# Substitutions in a nanobody against UPF0367 protein SynRCC307_0258

The target is the UPF0367 protein SynRCC307_0258 from Synechococcales.

Target sequence: MFVVELSLKLSPMPISVQRKSLEAAQGLYGEIRQAMESGHPQLMDLRCEKSEEKQICLRSSEIVSVQLYEKSAMGAGSKRPGFSTGG

Starting nanobody: QVQLVETGGGLVQPGGSLRLSCAASGYLFEYASMGWARQVPGKGLEWVSRINNDGKTFYQDSVKGRFTISRDNAKSTVYLQMNSLKPEDTAVYYCAKYGYALGPTYDLWGQGTQVTVSS

Folding the sequences together gives this model.
Amino acid sequence: MFVVELSLKLSPMPISVQRKSLEAAQGLYGEIRQAMESGHPQLMDLRCEKSEEKQICLRSSEIVSVQLYEKSAMGAGSKRPGFSTGG
Amino acid sequence: QVQLVETGGGLVQPGGSLRLSCAASGYLFEYASMGWARQVPGKGLEWVSRINNDGKTFYQDSVKGRFTISRDNAKSTVYLQMNSLKPEDTAVYYCAKYGYALGPTYDLWGQGTQVTVSS
Repeated sequence: MFVVELSLKLSPMPISVQRKSLEAAQGLYGEIRQAMESGHPQLMDLRCEKSEEKQICLRSSEIVSVQLYEKSAMGAGSKRPGFSTGG
Repeated sequence: QVQLVETGGGLVQPGGSLRLSCAASGYLFEYASMGWARQVPGKGLEWVSRINNDGKTFYQDSVKGRFTISRDNAKSTVYLQMNSLKPEDTAVYYCAKYGYALGPTYDLWGQGTQVTVSS
């Protein structure tokens, strides 16, 4: 499972959604980056593949950061997933 | 603003080839999977091919071995090389972009380009 996690202005609690594949997580990451840069859409609705009942609506202008990482049960030493790098 | 613009359609004889291009703008192209679908006269819209953001490709059985999807992230362009064309390949071909917020699905389509295969 891959996690896409957002921090919001003036909120100590991050929000997150999960995707089963790296491709879907990378796609969502890029979509959020684009929304942060352009301000559009002004409101984003997000769903989570792990928790299908989870519904998130947020303002694009309130996003401070977005992170993508692989969820691991192996403990210490887990690395964040890479993006389509040659390496 | 997000746009997809298809080019490369036309009239071709059976057995011929065409290369479709889809120029994308207004989003981070390299993060999105892209695809082609077609509207065949008298039928609904059917998917043709997909290329993921990591370059992995998928094809409908009827076009495997004849069609090749590719992408050039530096040019924000996806291509469909169509070889050994048949009359049943006649359709309006649409380029599409995956959206991810609500789960993976095509959320933006181009205007389409006509491909006609006839003798």

The site centres on a helical stretch from E23 to Q34, together with strand residues R19, D45 and L46 and loop residues R47 and E49. Numbering is sequential along each chain. All structures and outcomes here are computed rather than measured, so real binding may differ. The starting nanobody serves as the first running best.

## Design 1

Problem: In which direction, if any, does binding change with D54N and G99S?

Solution: No change is predicted. In CDR2, N54 gains a contact with target E23, and in CDR3, S99 hydrogen-bonds to target E31. Binder Y27 also meets target Q34. However, binder A101 loses its backbone hydrogen bonds to target R19 and R47, and binder L102 leaves target D45. Gains and losses may cancel, and neither substitution is kept.

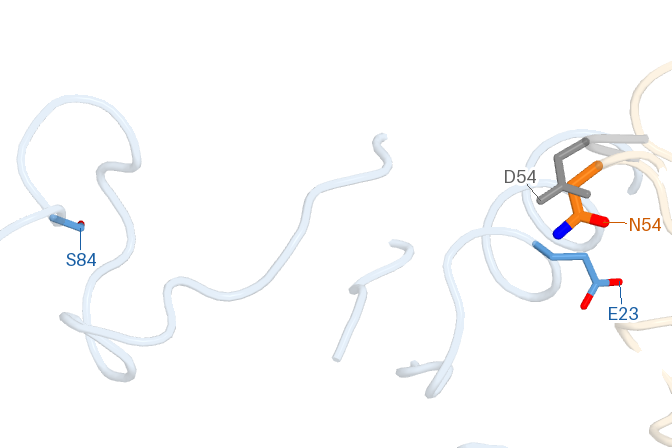
D54N near target E23 and S84, with the old side chain gray, the new one orange and target residues blue. Dashes in these pictures mark polar contacts in a single prediction; the text follows the consensus of the predictions, so the two can differ.

## Design 2

Problem: Would A101W help or hurt the interaction?

Solution: Neither, according to the prediction. Tryptophan preserves this CDR3 position's backbone hydrogen bonds to target R19, E31 and R47, and adds packing against a largely hydrophobic patch including target L28, I32, M44 and L46. The extra contact brings no evident advantage, so alanine stays.

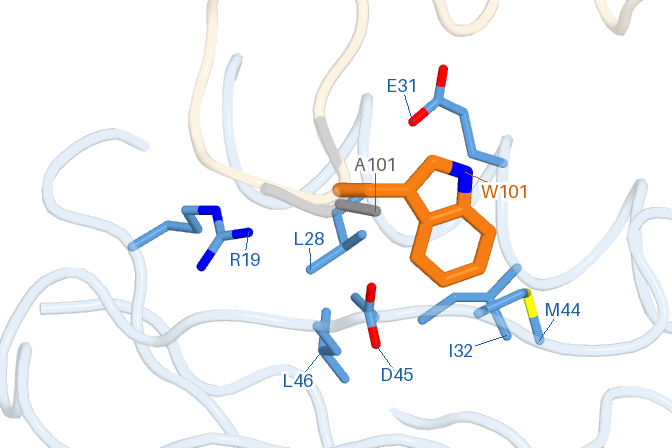
A101W with target R19, L28, E31, I32, M44 and L46.

## Design 3

Problem: Evaluate L28I against the running best.

Solution: It is expected to match the running best. This CDR1 leucine rests against target G30, R33 and Q34. Isoleucine, equally large but branched nearer the backbone, retains R33 and Q34, which appears sufficient. The running best is unchanged.

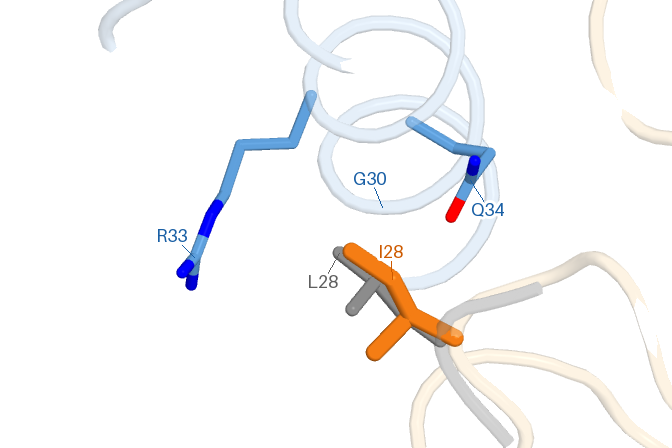
L28I beside target G30, R33 and Q34.

## Design 4

Problem: Is complex formation favoured or disfavoured by L28Y?

Solution: Neither; predicted formation is unaffected. Tyrosine gives up target G30, stays against R33 and Q34, and reaches E37 with a hydrogen bond. That bond may do little more than replace one to water. Tyrosine is not kept.

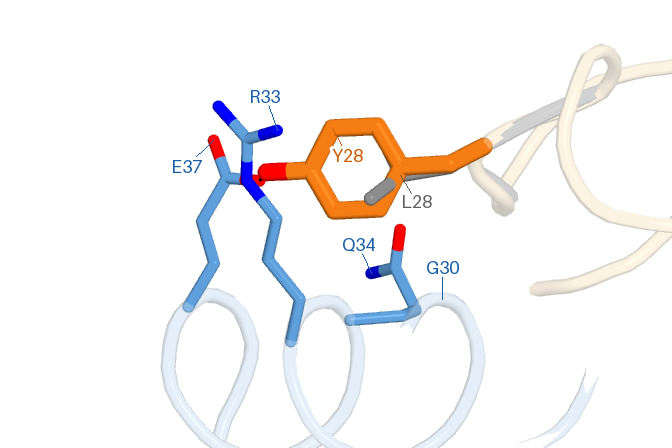
L28Y with target G30, R33, Q34 and E37.

## Design 5

Problem: Do D54M and Y100I weaken or strengthen binding?

Solution: They weaken predicted binding. Binder D54 has no stable contact, whereas Y100 in CDR3 lies across target A24, G27, L28 and E31. Losing that ring is the likelier cause, but the substitutions come together and the variant cannot be placed reliably. Both are dropped.

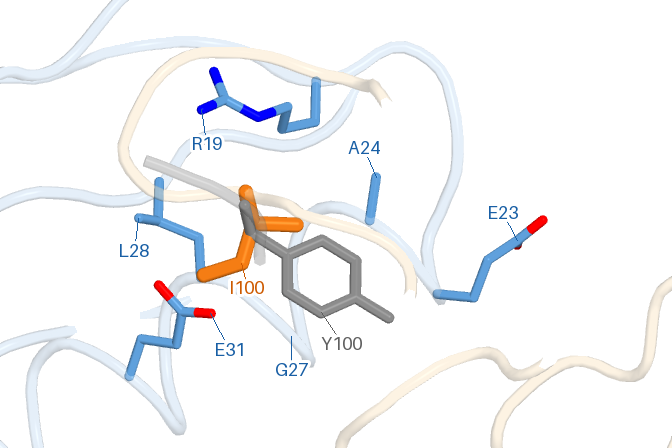
Y100I with target R19, E23, A24, G27, L28 and E31.

## Design 6

Problem: For G26L, indicate the direction of any change in binding.

Solution: Computed binding does not shift. This CDR1 glycine only grazes target Q34, and so does leucine, whose added bulk apparently finds nothing to fill. Glycine stays.

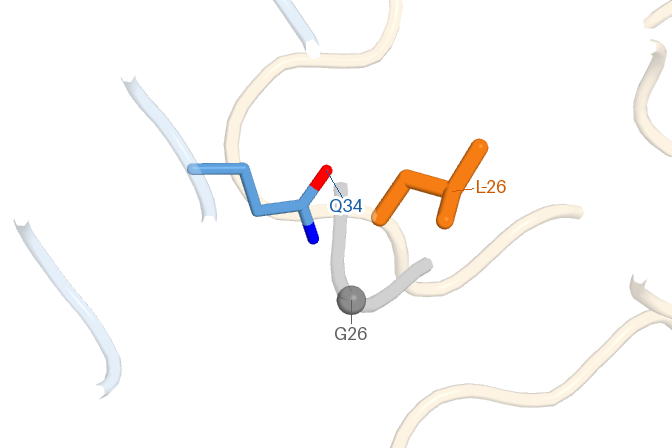
G26L near target Q34.

## Design 7

Problem: Would L28I with N52Y help or hurt the interaction?

Solution: Neither, as modelled. In the running best, binder L28 contacts target G30, R33 and Q34, and N52 in CDR2 leans on target E23. The variant's placement is uncertain, so contacts cannot explain why the larger tyrosine is tolerated. The pair is not kept.

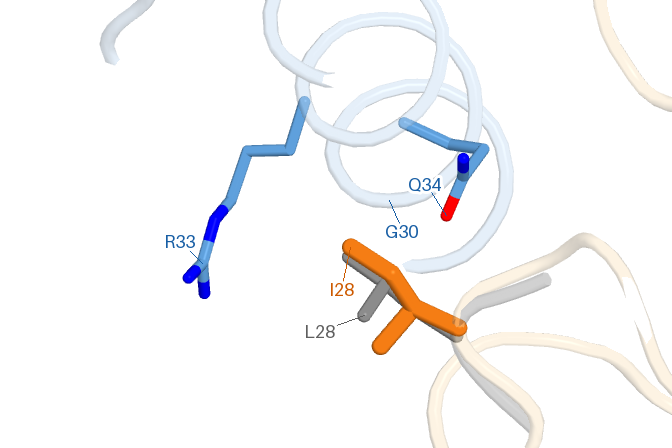
The L28I substitution with target G30, R33 and Q34.

## Design 8

Problem: How does L102E compare with the running best?

Solution: The prediction puts them about level. In CDR3, leucine lies against target D45 and R47. Glutamate retains only D45, bringing two negative charges together. The lack of a clear penalty suggests a forgiving position, and leucine stays.

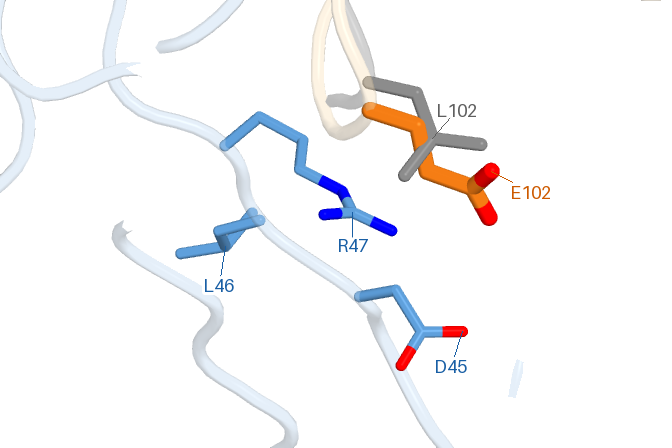
L102E beside target D45, L46 and R47.

## Design 9

Problem: Does G103E favour or disfavour complex formation?

Solution: Neither effect is predicted. This CDR3 glycine just brushes target R19. Glutamate could in principle pair with an arginine, but there is no dependable structure to show whether it does. Glycine stays.

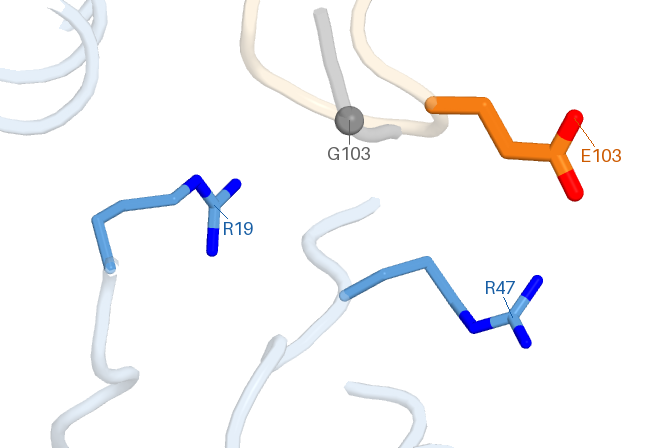
G103E with target R19 and R47.

## Design 10

Problem: Do Y31E and N52H weaken or strengthen binding?

Solution: They are expected to weaken it. In CDR1, Y31 covers target Y29 and G30 and hydrogen-bonds to R33, while binder N52 touches target E23. The new contacts are uncertain. Trading a ring for a negative charge near an already acidic helix plausibly hurts, though histidine may contribute. Both are dropped.

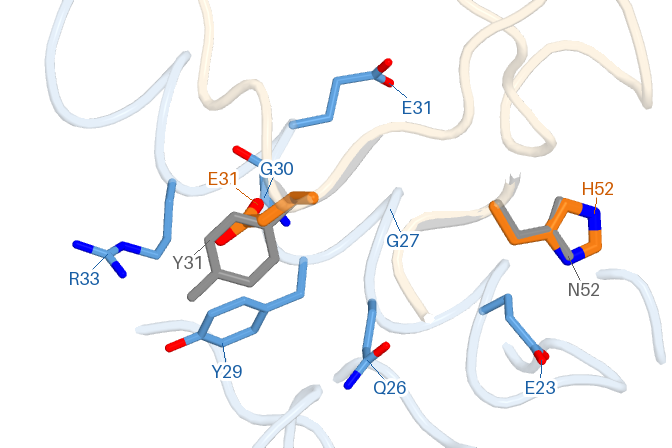
Y31E and N52H laid onto the earlier design's pose, with target E23, Y29, G30, E31 and R33.

## Design 11

Problem: Which way, if at all, does P104S move binding?

Solution: Upward: predicted binding improves. This CDR3 proline makes only marginal contact with target A24 and E49, and serine merely skims A24, so contacts do not explain the gain. Removing proline's backbone constraint may let the loop settle better. P104S joins the running best.

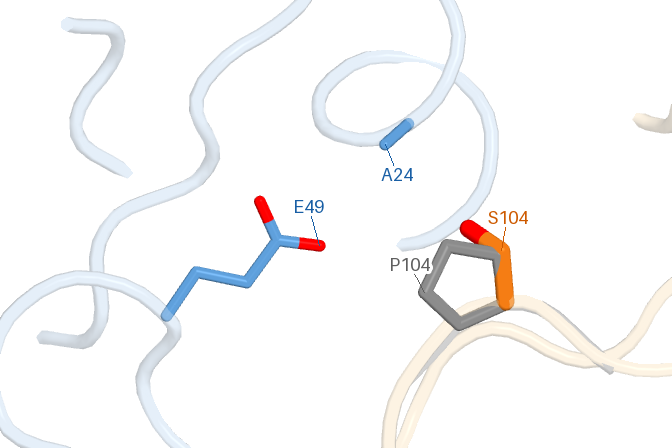
P104S near target A24 and E49.

## Design 12

Problem: Would Y100G help or hurt the interaction?

Solution: It hurts in the prediction. In the running best, Y100 spreads over target E23, A24, G27, L28 and E31 and hydrogen-bonds to E23, while its backbone bonds to R19 and E31. The variant has no reliable placement, but glycine removes the whole side chain and may loosen the loop. With design 5, this suggests that the helix surface around target G27 suits a broad ring. Tyrosine stays.

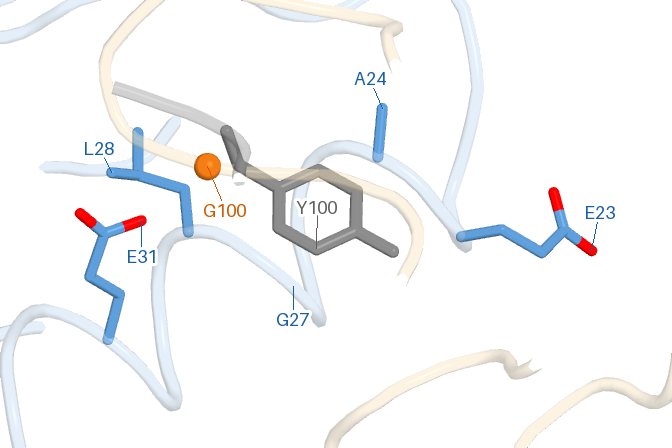
Y100G with target E23, A24, G27, L28 and E31.

## Design 13

Problem: Evaluate Y31M against the running best.

Solution: It is predicted to underperform. Binder Y31 rests on target Y29 and G30, where the absence of a glycine side chain lets a flat ring approach the helix. Flexible methionine may cover this surface less well, although its contacts are unresolved. Tyrosine stays.

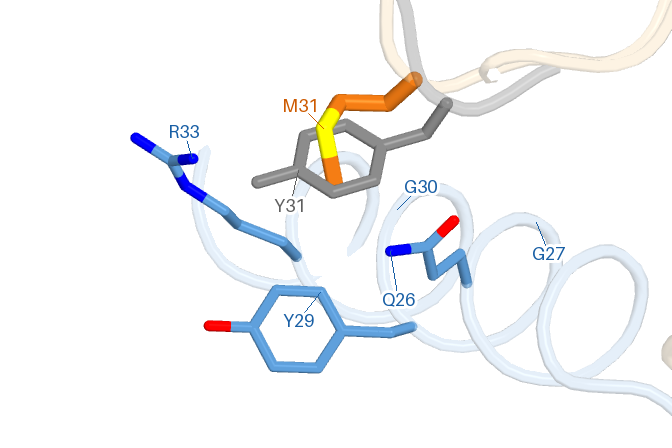
Y31M with target Q26, G27, Y29, G30 and R33.

## Design 14

Problem: Is complex formation favoured or disfavoured by N53H with Y100V?

Solution: It is strongly disfavoured, as computed. In CDR2, N53 sits against target E23 and hydrogen-bonds to its backbone. Histidine may not reproduce that geometry, and valine is probably too short to span the helix as binder Y100 does. The variant's position is unclear and the effects cannot be separated. Both are dropped.

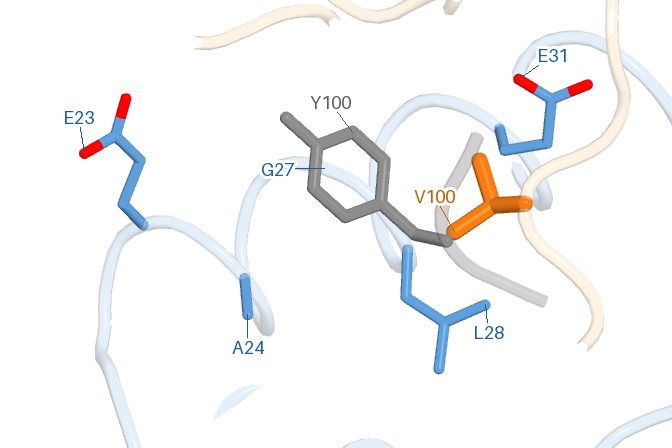
Y100V with target E23, A24, G27, L28 and E31.

## Design 15

Problem: Does Y98K weaken or strengthen binding?

Solution: It strengthens modelled binding. This CDR3 tyrosine hardly reaches target E23 and E31, whereas lysine forms a salt bridge with E23. The charge pairing seems to outweigh a lost contact between binder L28 and target G30. Y98K is carried forward alongside P104S.

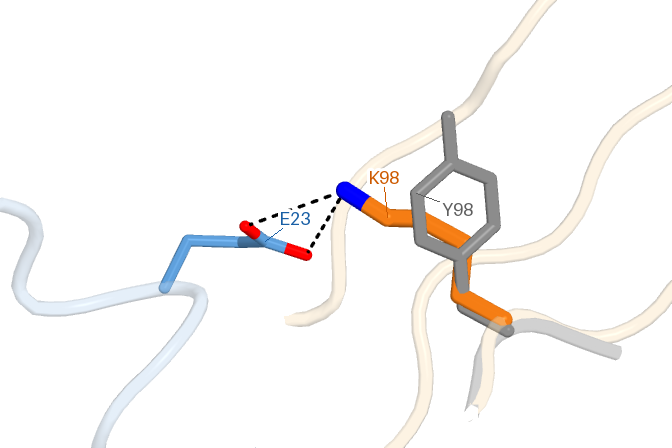
Y98K beside target E23.

## Design 16

Problem: For G26T with G99H, indicate the direction of any change in binding.

Solution: No change is expected. Both glycines have only glancing contacts. Threonine now hydrogen-bonds to target Q34, and histidine presses against target E31. That glutamate loses its salt bridge with binder K97 but also its unfavourable closeness to binder D107. These effects may balance, and neither substitution is kept.

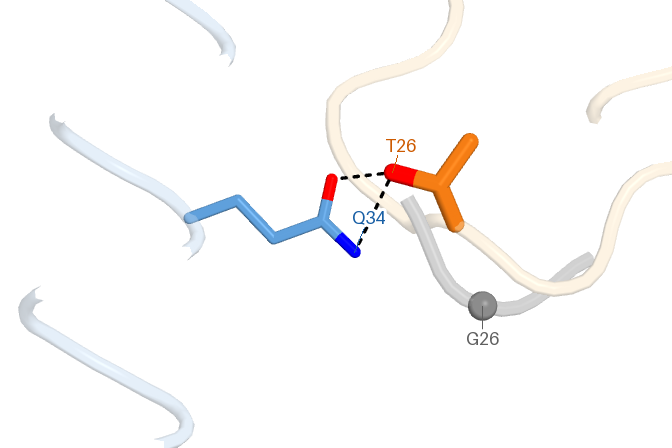
G26T beside target Q34.

## Design 17

Problem: Would N53V help or hurt the interaction?

Solution: It is predicted to hurt greatly. Valine is close to asparagine in size, but its side chain cannot hydrogen-bond to the backbone of target E23. No trustworthy structure emerges for the variant, yet this design and design 14 both fit the idea that the amide is an anchor. Asparagine stays.

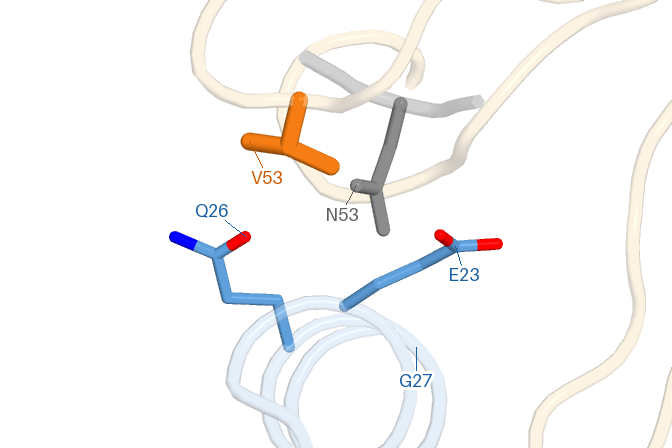
N53V with target E23, Q26 and G27.

## Design 18

Problem: How does Y31H with S33N compare with the running best?

Solution: It is expected to fall far short. In CDR1, Y31 covers target Y29 and G30, and S33 hydrogen-bonds to target E23. Histidine offers a smaller, more polar ring, and asparagine may fit poorly in serine's place. The new contacts are unknown, and either substitution could be responsible. Both are dropped.

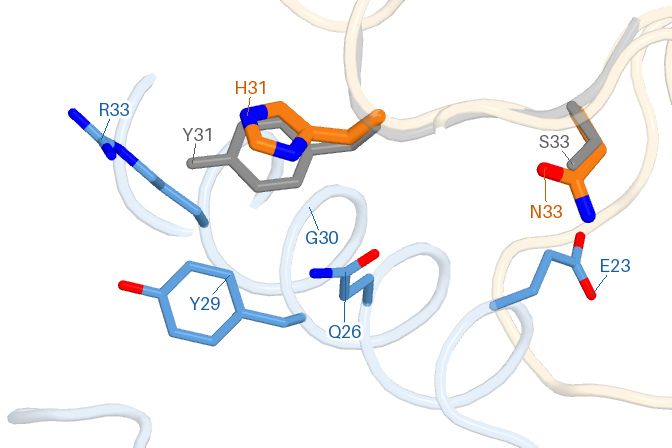
Y31H and S33N laid onto the earlier design's pose, with target E23, Q26, Y29, G30 and R33.

## Design 19

Problem: Is complex formation favoured or disfavoured by L28I with G99S?

Solution: It is strongly favoured in the prediction. Isoleucine keeps leucine's contacts with target R33 and Q34, and serine, like glycine, only grazes target E31. Elsewhere, binder K98 gains packing against target E23, and binder D107 no longer sits close to the like charge of target E31.

A subtle shift of CDR3 may be involved, but these contacts do not fully explain so large a gain. L28I makes no clear difference in designs 3 and 7, nor does the G99S pair in design 1, so the benefit may depend on combining them or on binder K98 and S104. Both substitutions are kept.

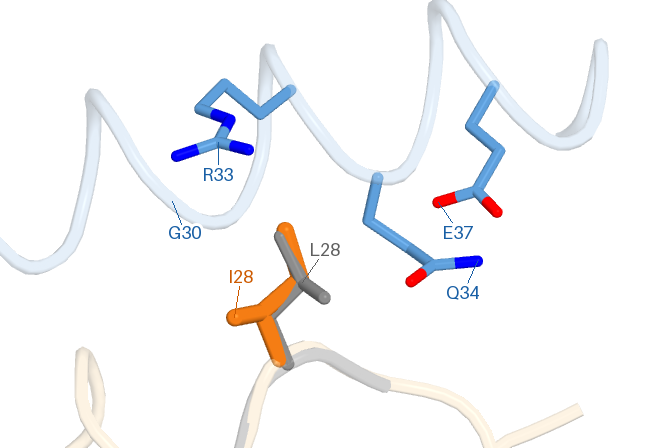
L28I with target G30, R33, Q34 and E37.

## The best design

Design 19 ranks highest, carrying L28I, Y98K, G99S and P104S. It is predicted to bind far better than the starting nanobody, with moderate confidence in the modelled interface.

Final sequence: QVQLVETGGGLVQPGGSLRLSCAASGYIFEYASMGWARQVPGKGLEWVSRINNDGKTFYQDSVKGRFTISRDNAKSTVYLQMNSLKPEDTAVYYCAKKSYALGSTYDLWGQGTQVTVSS

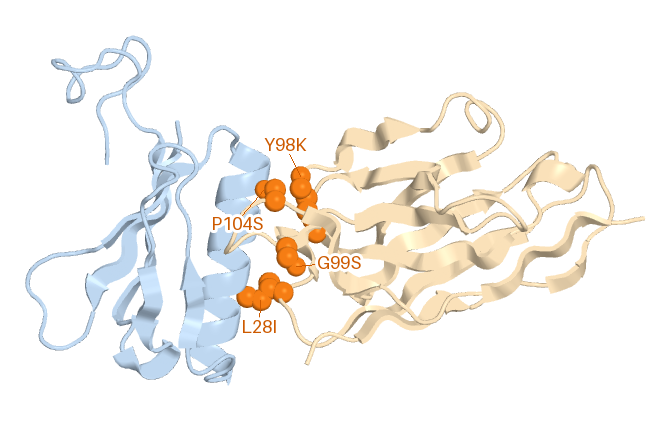
The whole final complex, with the target pale blue, the binder pale orange and the side chains that differ from the start as orange spheres.

## What this target wants from a binder

The predictions favour tyrosines at binder positions 31 and 100, covering the target helix around G30 and G27. They also favour polar and positive partners for its glutamates: binder S33, N53 and K98 around target E23, and binder K97 opposite target E31. The backbone of binder residues 100 and 101 secures target R19, E31 and R47, and enlarging the side chain at 101 brings no predicted benefit.

Serine is preferred to proline at binder position 104, and isoleucine at 28 with serine at 99 is favoured once K98 and S104 are present. Binder positions 26, 102 and 103 tolerate the substitutions tried without improving.

The predictions argue against replacing either key tyrosine with a smaller or non-aromatic side chain, and especially against giving up the hydrogen-bonding amide of binder N53.